Student: How does a binder grip a site where greasy aromatic side chains sit among charged ones, on two helices and the loop between them? The target is the flagellar protein FliJ from Thermovirga.

Target sequence: MKKLKKAEKVKNLKEKVKELAYVKFVEVQDHYNYVISQMEELSSQKEHMEKSFVDKCQNGTFYPDEIWGIRVEISRMEQELEEIEKRRKALEAELENLKEELMKKNTDLRMAEVLVEKRKKALKEARLKAEQKEIDERATLMFVRAT

Starting minibinder: DEAYDLIREALSQRAKNKKFKPDSKGEALENYEEAFVEAFEENIGKSASEKEKKKVIKMFKKIMKDLKKVFKKLAKKKKKDDDDDDDDDD

Predicted starting complex, target first:
């Protein structure tokens, strides 16, 4: 009884630790997915602006202020992409670490679960053995008295 | 930023009477360079910090590089009826 309750308390603790690691992993994963979406959107906008630059140079009369404006905007997008790329790399490293931690916490929980089941089985077997011993002692006592 | 906006406004004023369409003689590039130099001297050259001046000049150099690439492609397209290939540049 005492050994089973201690094992169950350890299992419950390991379960809470795994849940916290899982929540943290999901939070960072969501942030990473958002950053990827930002990168894709900004890359698409930059590509369209680059096409606009070429089209204005090739197909119409352009003015120097328009060319200046387009190039300034492209440079702004390039700088933003560089900054977002640094964030993406940092989040990738953090996700890898959190994934490893989550796997370790899950393994710890599984080991605690195995221990709980082992102690449940041992307790059940001890009770059955004790009950059989009582039955045998009672039968022996009844035999002695009949004689 | 503020320096880029000042240059854009100055370029707008200088573009009113000129067309900057690509041509085979390179006049569009010369017109653009002239407009930038005038815009820079009148709006940036005296009052801006050295850091802002370098930033504006760097942007102009990038634009000129990009324009030269586009005009080079246009010249190759016009000559493709005569067959031409890529140069082996470093």
């Amino acid at each position: 009884m005492k050994k089973l309750k201690k094992a169950e308390k350890v299992k419950n603790l390991k379960e809470k630790v795994k849940e916290l690691a899982y929540v943290k992993f999901v939070e960072v994963q969501d942030h990473y997915n958002y950053v990827i979406s930002q990168m894709e959107e900004l890359s698409s906008q930059k590509e369209h602006m680059e096409k606009s630059f070429v089209d204005k140079c090739q197909n119409g009369t352009f003015y120097p202020d328009e060319i200046w404006g387009i190039r300034v905007e492209i440079s702004r997008m390039e700088q933003e992409l560089e900054e977002i790329e640094k964030r993406r790399k940092a989040l990738e490293a953090e996700l890898e670490n959190l994934k490893e931690e989550l796997m370790k916490k899950n393994t710890d929980l599984r080991m605690a679960e195995v221990l709980v089941e082992k102690r449940k089985k041992a307790l059940k077997e001890a009770r059955l053995k004790a009950e059989q011993k009582e039955i045998d002692e009672r039968a022996t006592l009844m035999f002695v008295r009949a004689t | 930023d503020e320096a880029y906006d000042l240059i854009r406004e100055a370029l707008s004023q200088r573009a009113k009477n000129k067309k900057f369409k690509p041509d085979s003689k390179g006049e569009a590039l010369e017109n653009y360079e002239e407009a930038f130099v005038e815009a820079f001297e009148e709006n940036i050259g005296k009052s801006a910090s050295e850091k802002e001046k370098k930033k504006v000049i760097k942007m102009f150099k990038k634009i000129m590089k990009d324009l030269k690439k586009v005009f080079k492609k246009l010249a190759k397209k016009k000559k493709k009826d005569d067959d031409d290939d890529d140069d082996d540049d470093d």

Tutor: It has to cover nonpolar surface without stranding charges or backbone groups that give up water. All structures and binding effects here come from computation, with nothing measured. Each mutant is compared with the parent, the best design so far.

Student: Does L11->K/F20->S/Y32->F/D66->Y damage the interface?

Tutor: Yes, predicted binding suffers badly, and no reliable complex emerges. In the parent, binder L11 touches target W68, F20 and Y32 meet target P64, and D66 forms a salt bridge with target R71. Losing nonpolar cover and a charge pair could both hurt.

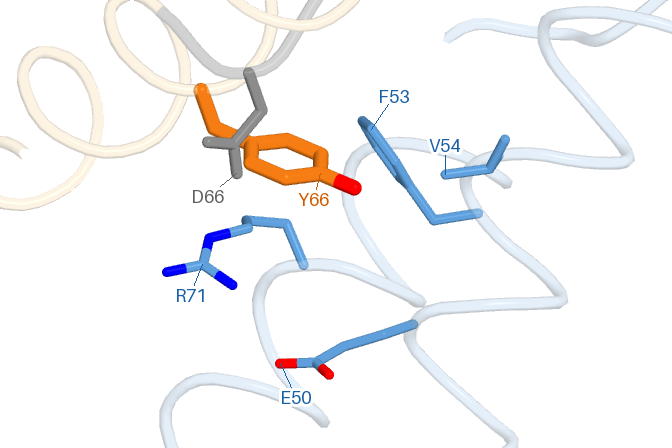
D66->Y laid onto the parent's pose near target F53 and R71, with the old side chain gray, the new orange and target residues blue. Here and below, any dashes link polar atoms that lie close in one sampled model; the discussion ignores those that don't recur across predictions.

Student: What is the impact of K21->T/K25->P/A28->T/Y32->F?

Tutor: Predicted binding strength increases, and this becomes the parent. Binder T28 reaches target F62, where alanine had no steady contact, perhaps because threonine's methyl extends toward the ring. Binder F32 keeps target P64 but loses I67, T21 only grazes the target loop, and P25 makes no lasting contact. No single change can take the credit, though Y32->F alone evidently need not cause the previous collapse.

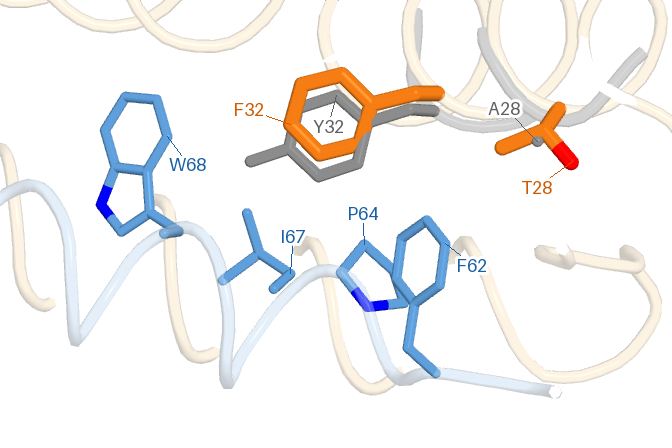
Y32->F and A28->T beside target F62, P64 and I67.

Student: Up, down or flat after Y4->F/I7->V/P22->N/V56->F?

Tutor: Sharply down, by prediction. Binder positions 4, 7 and 56 all touch target W68. N22 trades proline's contacts with target Q58, G60 and F62 for backbone hydrogen bonds to Q58 and G60, while binder F20 stops resting against F62. The new bonds may not repay uncovering that ring.

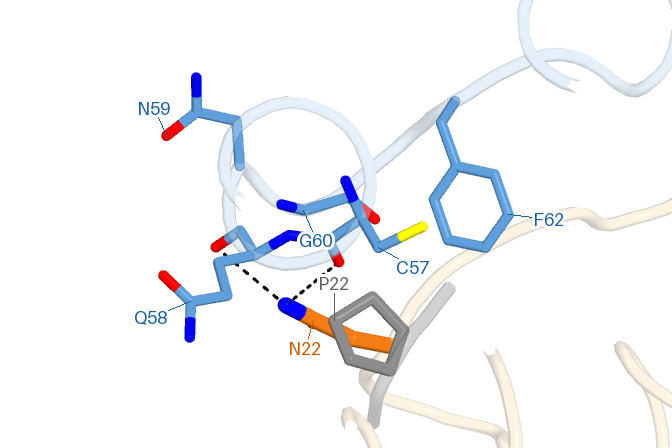
P22->N beside target Q58, G60 and F62.

Student: Does F32->S/K62->W/I63->V/D66->L harm binding?

Tutor: Yes, it likely suffers greatly, and the model cannot place the binder convincingly. Binder K62 no longer sets a like charge beside target R71, but leucine cannot replace D66's salt bridge. Serine also removes the binder ring lying against target P64.

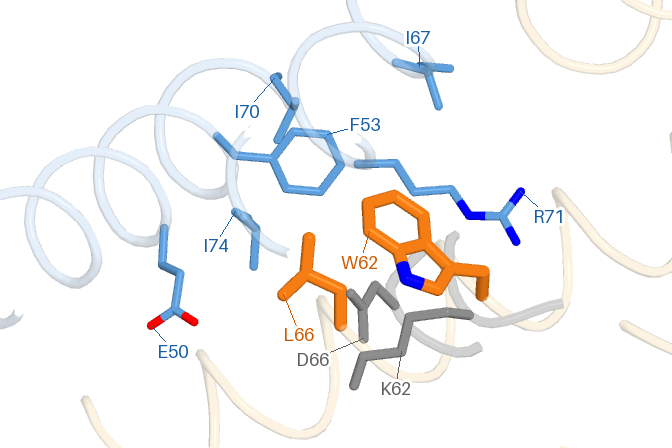
K62->W and D66->L near target F53 and R71.

Student: How does F20->L/M59->I/D66->E/F71->L affect binding?

Tutor: Predicted strength falls steeply, leaving no trustworthy pose. Binder F20 and F71 both meet target F62 in the parent, and leucines lack their flat faces. Isoleucine reshapes binder M59's contact with target W68. Glutamate keeps the charge opposite target R71, but that does not rescue this combination.

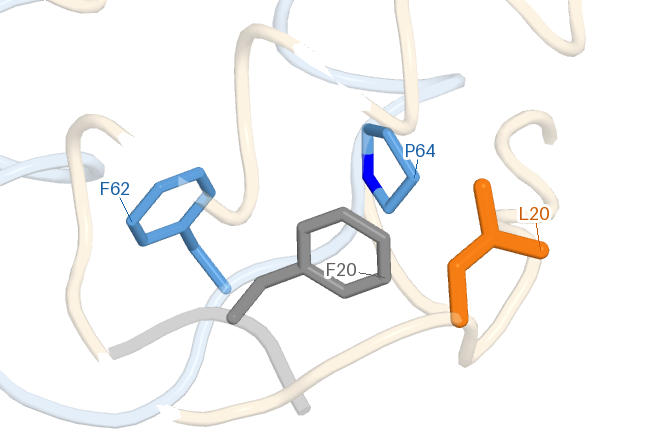
F20->L laid onto the parent's pose at target F62 and P64.

Student: Which way does I7->V/S12->Y/F20->Q/D66->Q go?

Tutor: Far down in the prediction, with the binder's placement uncertain. Binder I7 shrinks beside target W68, and S12 grows bulky beside target D65. Glutamines replace both the ring against target F62 and the charge against target R71, plausibly weakening two separate holds.

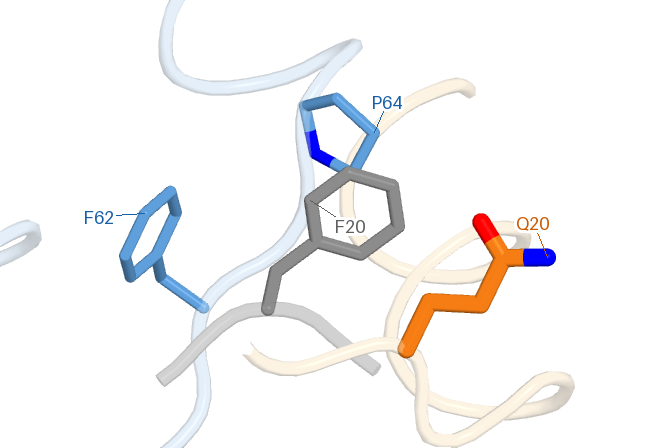
F20->Q laid onto the parent's pose at target F62 and P64.

Student: Is N17->G/M59->Q/K62->L/I63->V damaging?

Tutor: No, it likely benefits binding, and it is the new parent. Binder Q59 keeps methionine's contacts with target W68 and V72 and adds hydrogen bonds to target S75 and the R71 backbone. Binder L62 lies against R71 without lysine's repelling charge. V63 still meets target W68 and R71 but leaves F53, and G17 has no steady contact. The added bonds and relieved repulsion are plausible reasons, though neither is isolated.

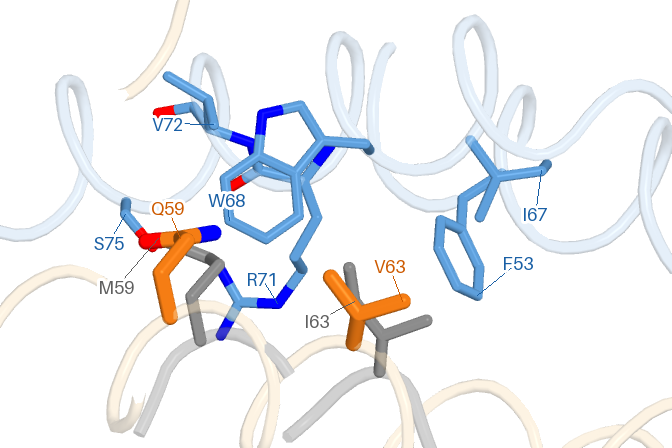
M59->Q and I63->V near target W68, R71 and S75.

Student: What does P22->Q/F36->I/L62->F/L67->A do?

Tutor: Expected binding strength drops heavily, and no dependable complex forms. Binder P22 and L67 both touch target F62 in the parent, so a flexible glutamine and a short alanine may leave it exposed. The binder also loses the F36 ring beside target W68.

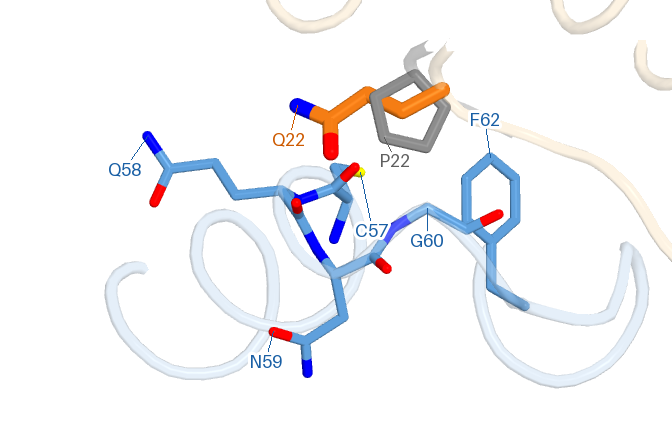
P22->Q near target Q58, G60 and F62.

Student: Up, down or flat with A15->Q/F32->I/D66->F/L67->I?

Tutor: Well down, the model predicts, with no clear docking. Binder A15 and F32 flank target P64, where glutamine may crowd and isoleucine may fit poorly. Isoleucine also branches differently from L67 against target C57, and phenylalanine removes target R71's charged partner.

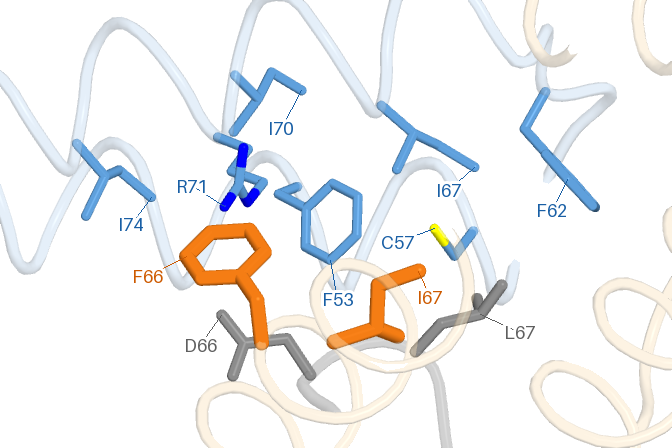
D66->F and L67->I near target F53, C57 and R71.

Student: Would S12->N/T21->N/Q59->Y/L62->D hurt?

Tutor: Yes, severely in the prediction, and the pose is unresolved. Aspartate near target R71 sounds attractive, but it replaces binder L62's nonpolar contact, while tyrosine is unlikely to reproduce Q59's hydrogen bonds. The asparagines alter the binder's contact with target D65 and its light touch on the target loop.

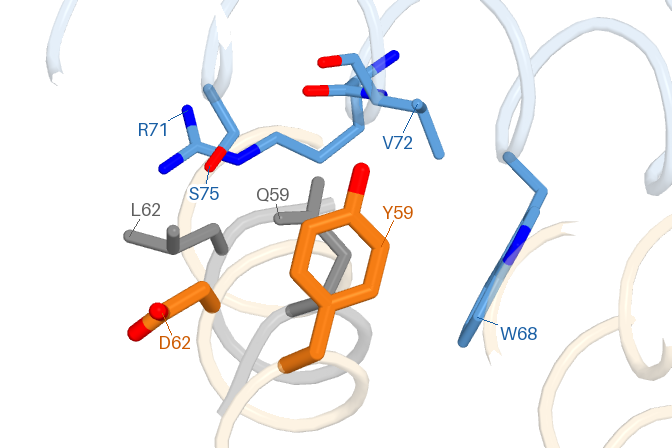
Q59->Y and L62->D near target R71 and S75.

Student: What is the effect of Y4->L/R8->G/T21->P/Q59->M?

Tutor: Modelled binding strength decreases greatly. Binder L4 keeps tyrosine's contacts, including the backbone hydrogen bond to target W68. However, G8 loses arginine's bond to the target D65 backbone, and M59 loses the bonds to target R71 and S75. Beside the new P21, binder P22 slips off target Q58 and F62. Methionine served in earlier parents, so it probably does not explain the whole drop.

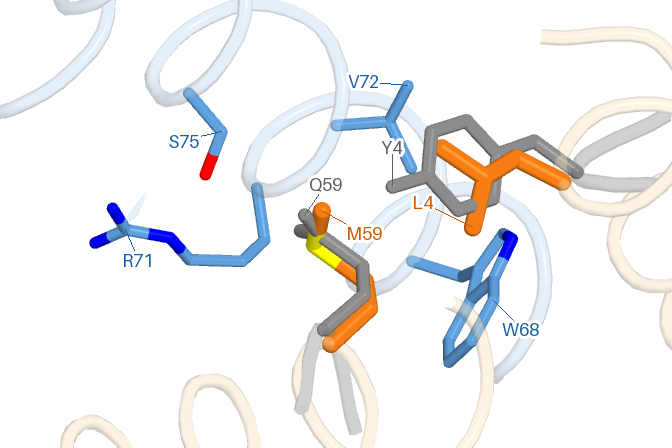
Q59->M and Y4->L near target W68, V72 and S75.

Student: Where does binding go after P22->L/F32->E/L62->Y/L67->V?

Tutor: Steeply down, as computed, without a credible pose. Binder P22, F32 and L67 all border target F62 in the parent. Glutamate brings charge into that nonpolar cluster, valine shortens the reach, and leucine frees a backbone that proline restrained. Tyrosine adds bulk near target R71.

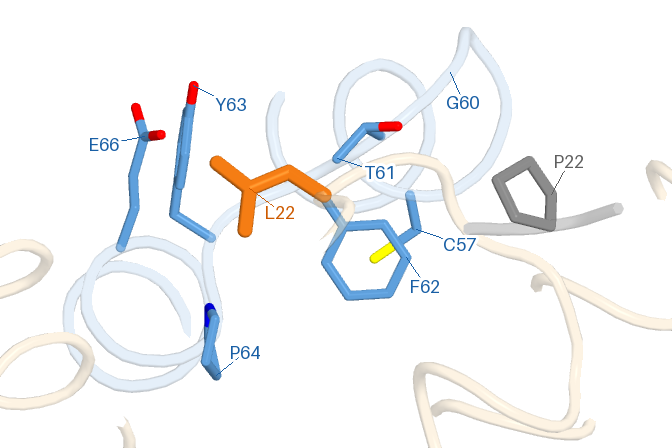
P22->L laid onto the parent's pose near target G60 and F62.

Student: Does T21->L/V63->Q/L67->F/L74->Q weaken the interface?

Tutor: Yes, binding likely suffers a great deal, and no pose is convincing. Glutamines make the binder's contacts with target W68 and Q58 more polar. Phenylalanine may be too large for binder L67's place against target C57 and F62.

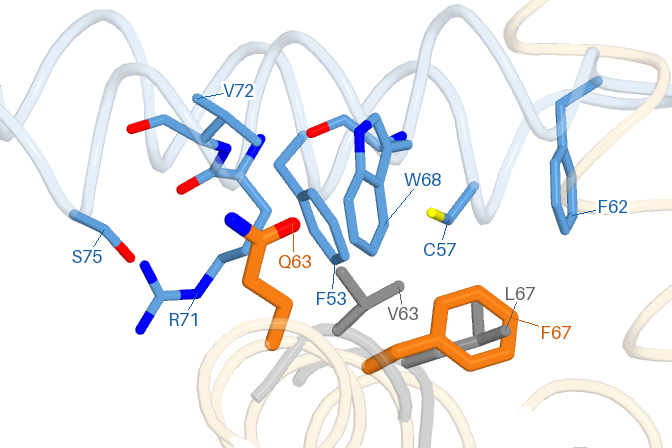
V63->Q and L67->F laid onto the parent's pose near target C57, F62 and W68.

Student: What follows from L11->A/F20->N/F36->M/F60->L?

Tutor: Predicted strength decreases sharply, and the complex is ill defined. Binder L11, F36 and F60 surround target W68 in the parent, and all three shrink or lose a ring, probably loosening its pocket. Asparagine also removes the binder's aromatic contact with target F62.

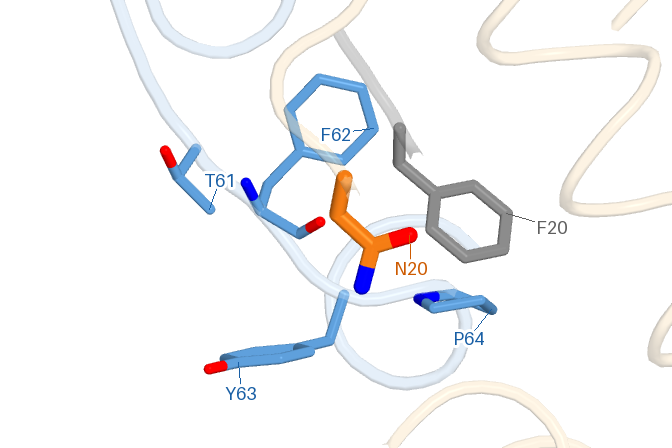
F20->N beside target F62 and P64.

Student: Up, down or flat for F36->A/F60->L/L67->M/V70->P?

Tutor: Far down, by prediction, with no settled placement. Two binder rings again disappear from around target W68. Binder V70 touches target F53 and V54 from within the third helix, which proline could kink, since it cannot donate a backbone hydrogen bond.

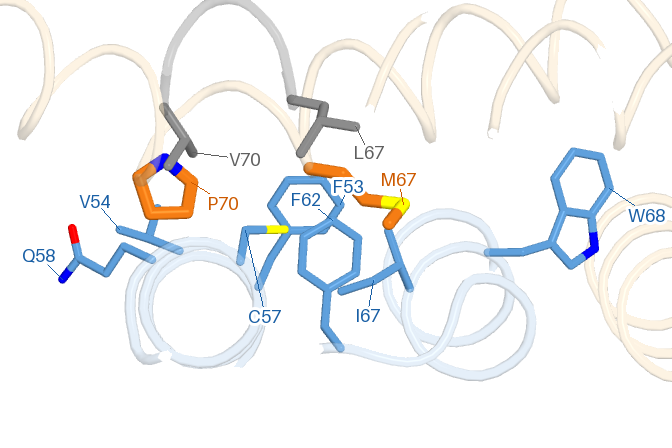
V70->P and L67->M laid onto the parent's pose near target F53, V54 and C57.

Student: Is the interface worse off with R8->Y/L11->I/T28->N/L62->N?

Tutor: Yes, predicted binding is much weaker, and the pose is doubtful. Binder R8 and L11 both lie against target D65 and W68, and their replacements change the shape there and remove a positive charge. Asparagines offer less nonpolar surface to target F62 and R71.

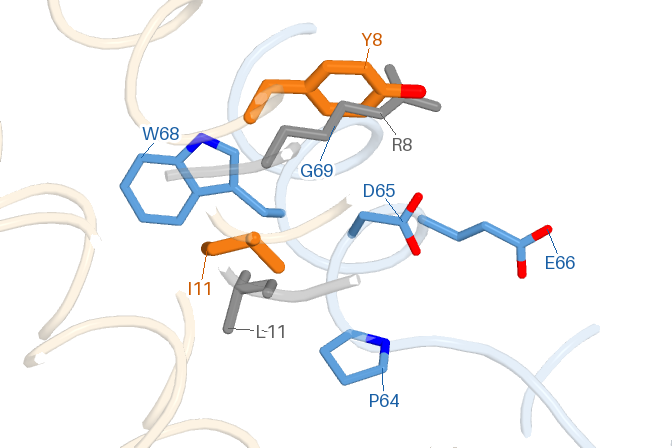
R8->Y and L11->I near target D65 and W68.

Student: What impact does L11->G/P22->L/L62->Q/L67->F have?

Tutor: Expected strength falls a long way, with no reliable arrangement. Glycine removes binder L11's contact with target W68 and may destabilize the first helix. P22->L and L67->F each recur from poor mutants, and both disturb the surroundings of target F62, but neither appears alone.

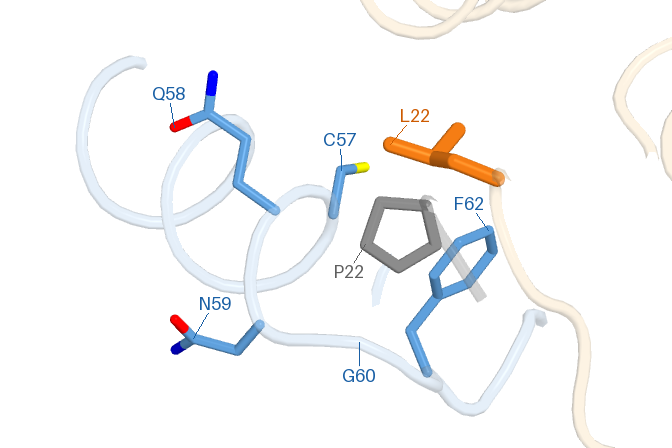
P22->L beside target Q58, G60 and F62.

Student: Which direction for F32->A/F36->L/Q59->F/D66->F?

Tutor: Strongly down in the model, which finds no firm pose. The binder loses rings that meet target P64 and W68. The new phenylalanines can supply neither Q59's hydrogen bonds nor D66's salt bridge, so rings seem not to be interchangeable with the polar groups facing target R71.

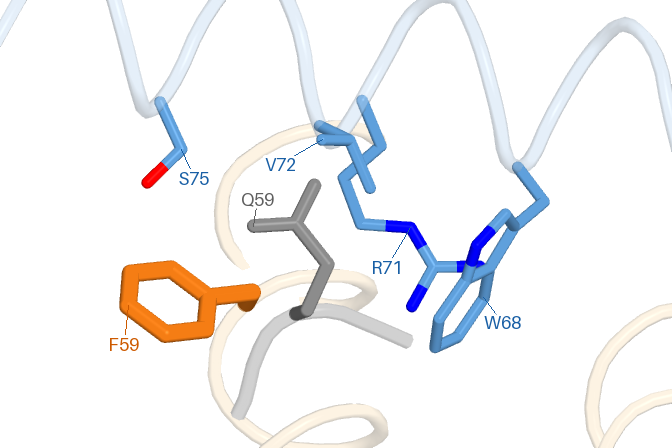
Q59->F near target W68, R71 and S75.

Student: Does F20->L/T21->V/F32->Y/V63->W impair binding?

Tutor: Yes, it likely suffers badly, and the docking is uncertain. Tryptophan may overfill binder V63's space against target W68 and R71, while leucine removes the ring facing target F62. Tyrosine at binder position 32 is in the starting design, so it is a weaker suspect.

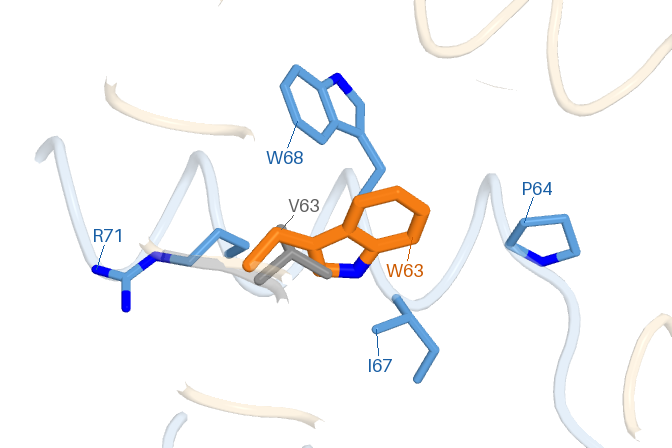
V63->W near target W68 and R71.

Student: Which design comes out best?

Tutor: The one combining K21->T/K25->P/A28->T/Y32->F with N17->G/M59->Q/K62->L/I63->V. Its predicted binding is far better than the start's, with a confidently modelled interface.

Final sequence: DEAYDLIREALSQRAKGKKFTPDSPGETLENFEEAFVEAFEENIGKSASEKEKKKVIKQFKLVMKDLKKVFKKLAKKKKKDDDDDDDDDD

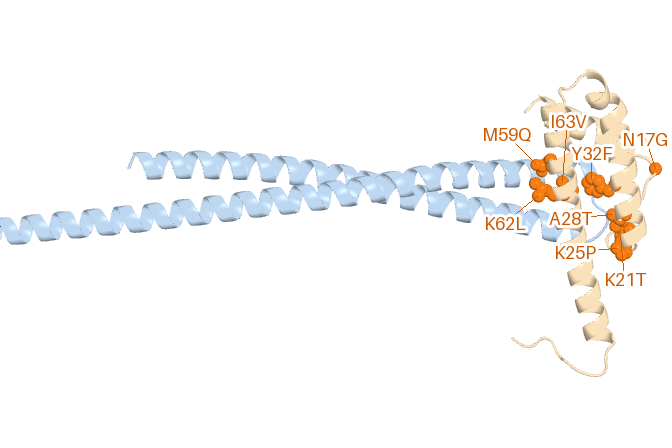
The final complex, target pale blue and binder pale orange, with side chains that differ from the start as orange spheres.

Student: What does this target want from a binder?

Tutor: The predictions favor two nonpolar clusters. One encloses target W68 with binder Y4, I7, L11, F36, F60 and a modest aliphatic residue at 63. The other covers target F62 and P64 with binder F20, P22, T28, F32, L67 and F71, with F20 also pairing backbone to backbone with target F62.

Around them, the predictions favor polar groups with partners: binder R8 at the target D65 backbone, Q59 at target S75 and the R71 backbone, and D66 opposite R71, with uncharged L62 alongside. They disfavor shrinking or charging the clusters, forcing large rings into them, losing the salt bridge, and putting proline in the middle of the third helix. Because the changes come in groups, each single-position preference remains an inference.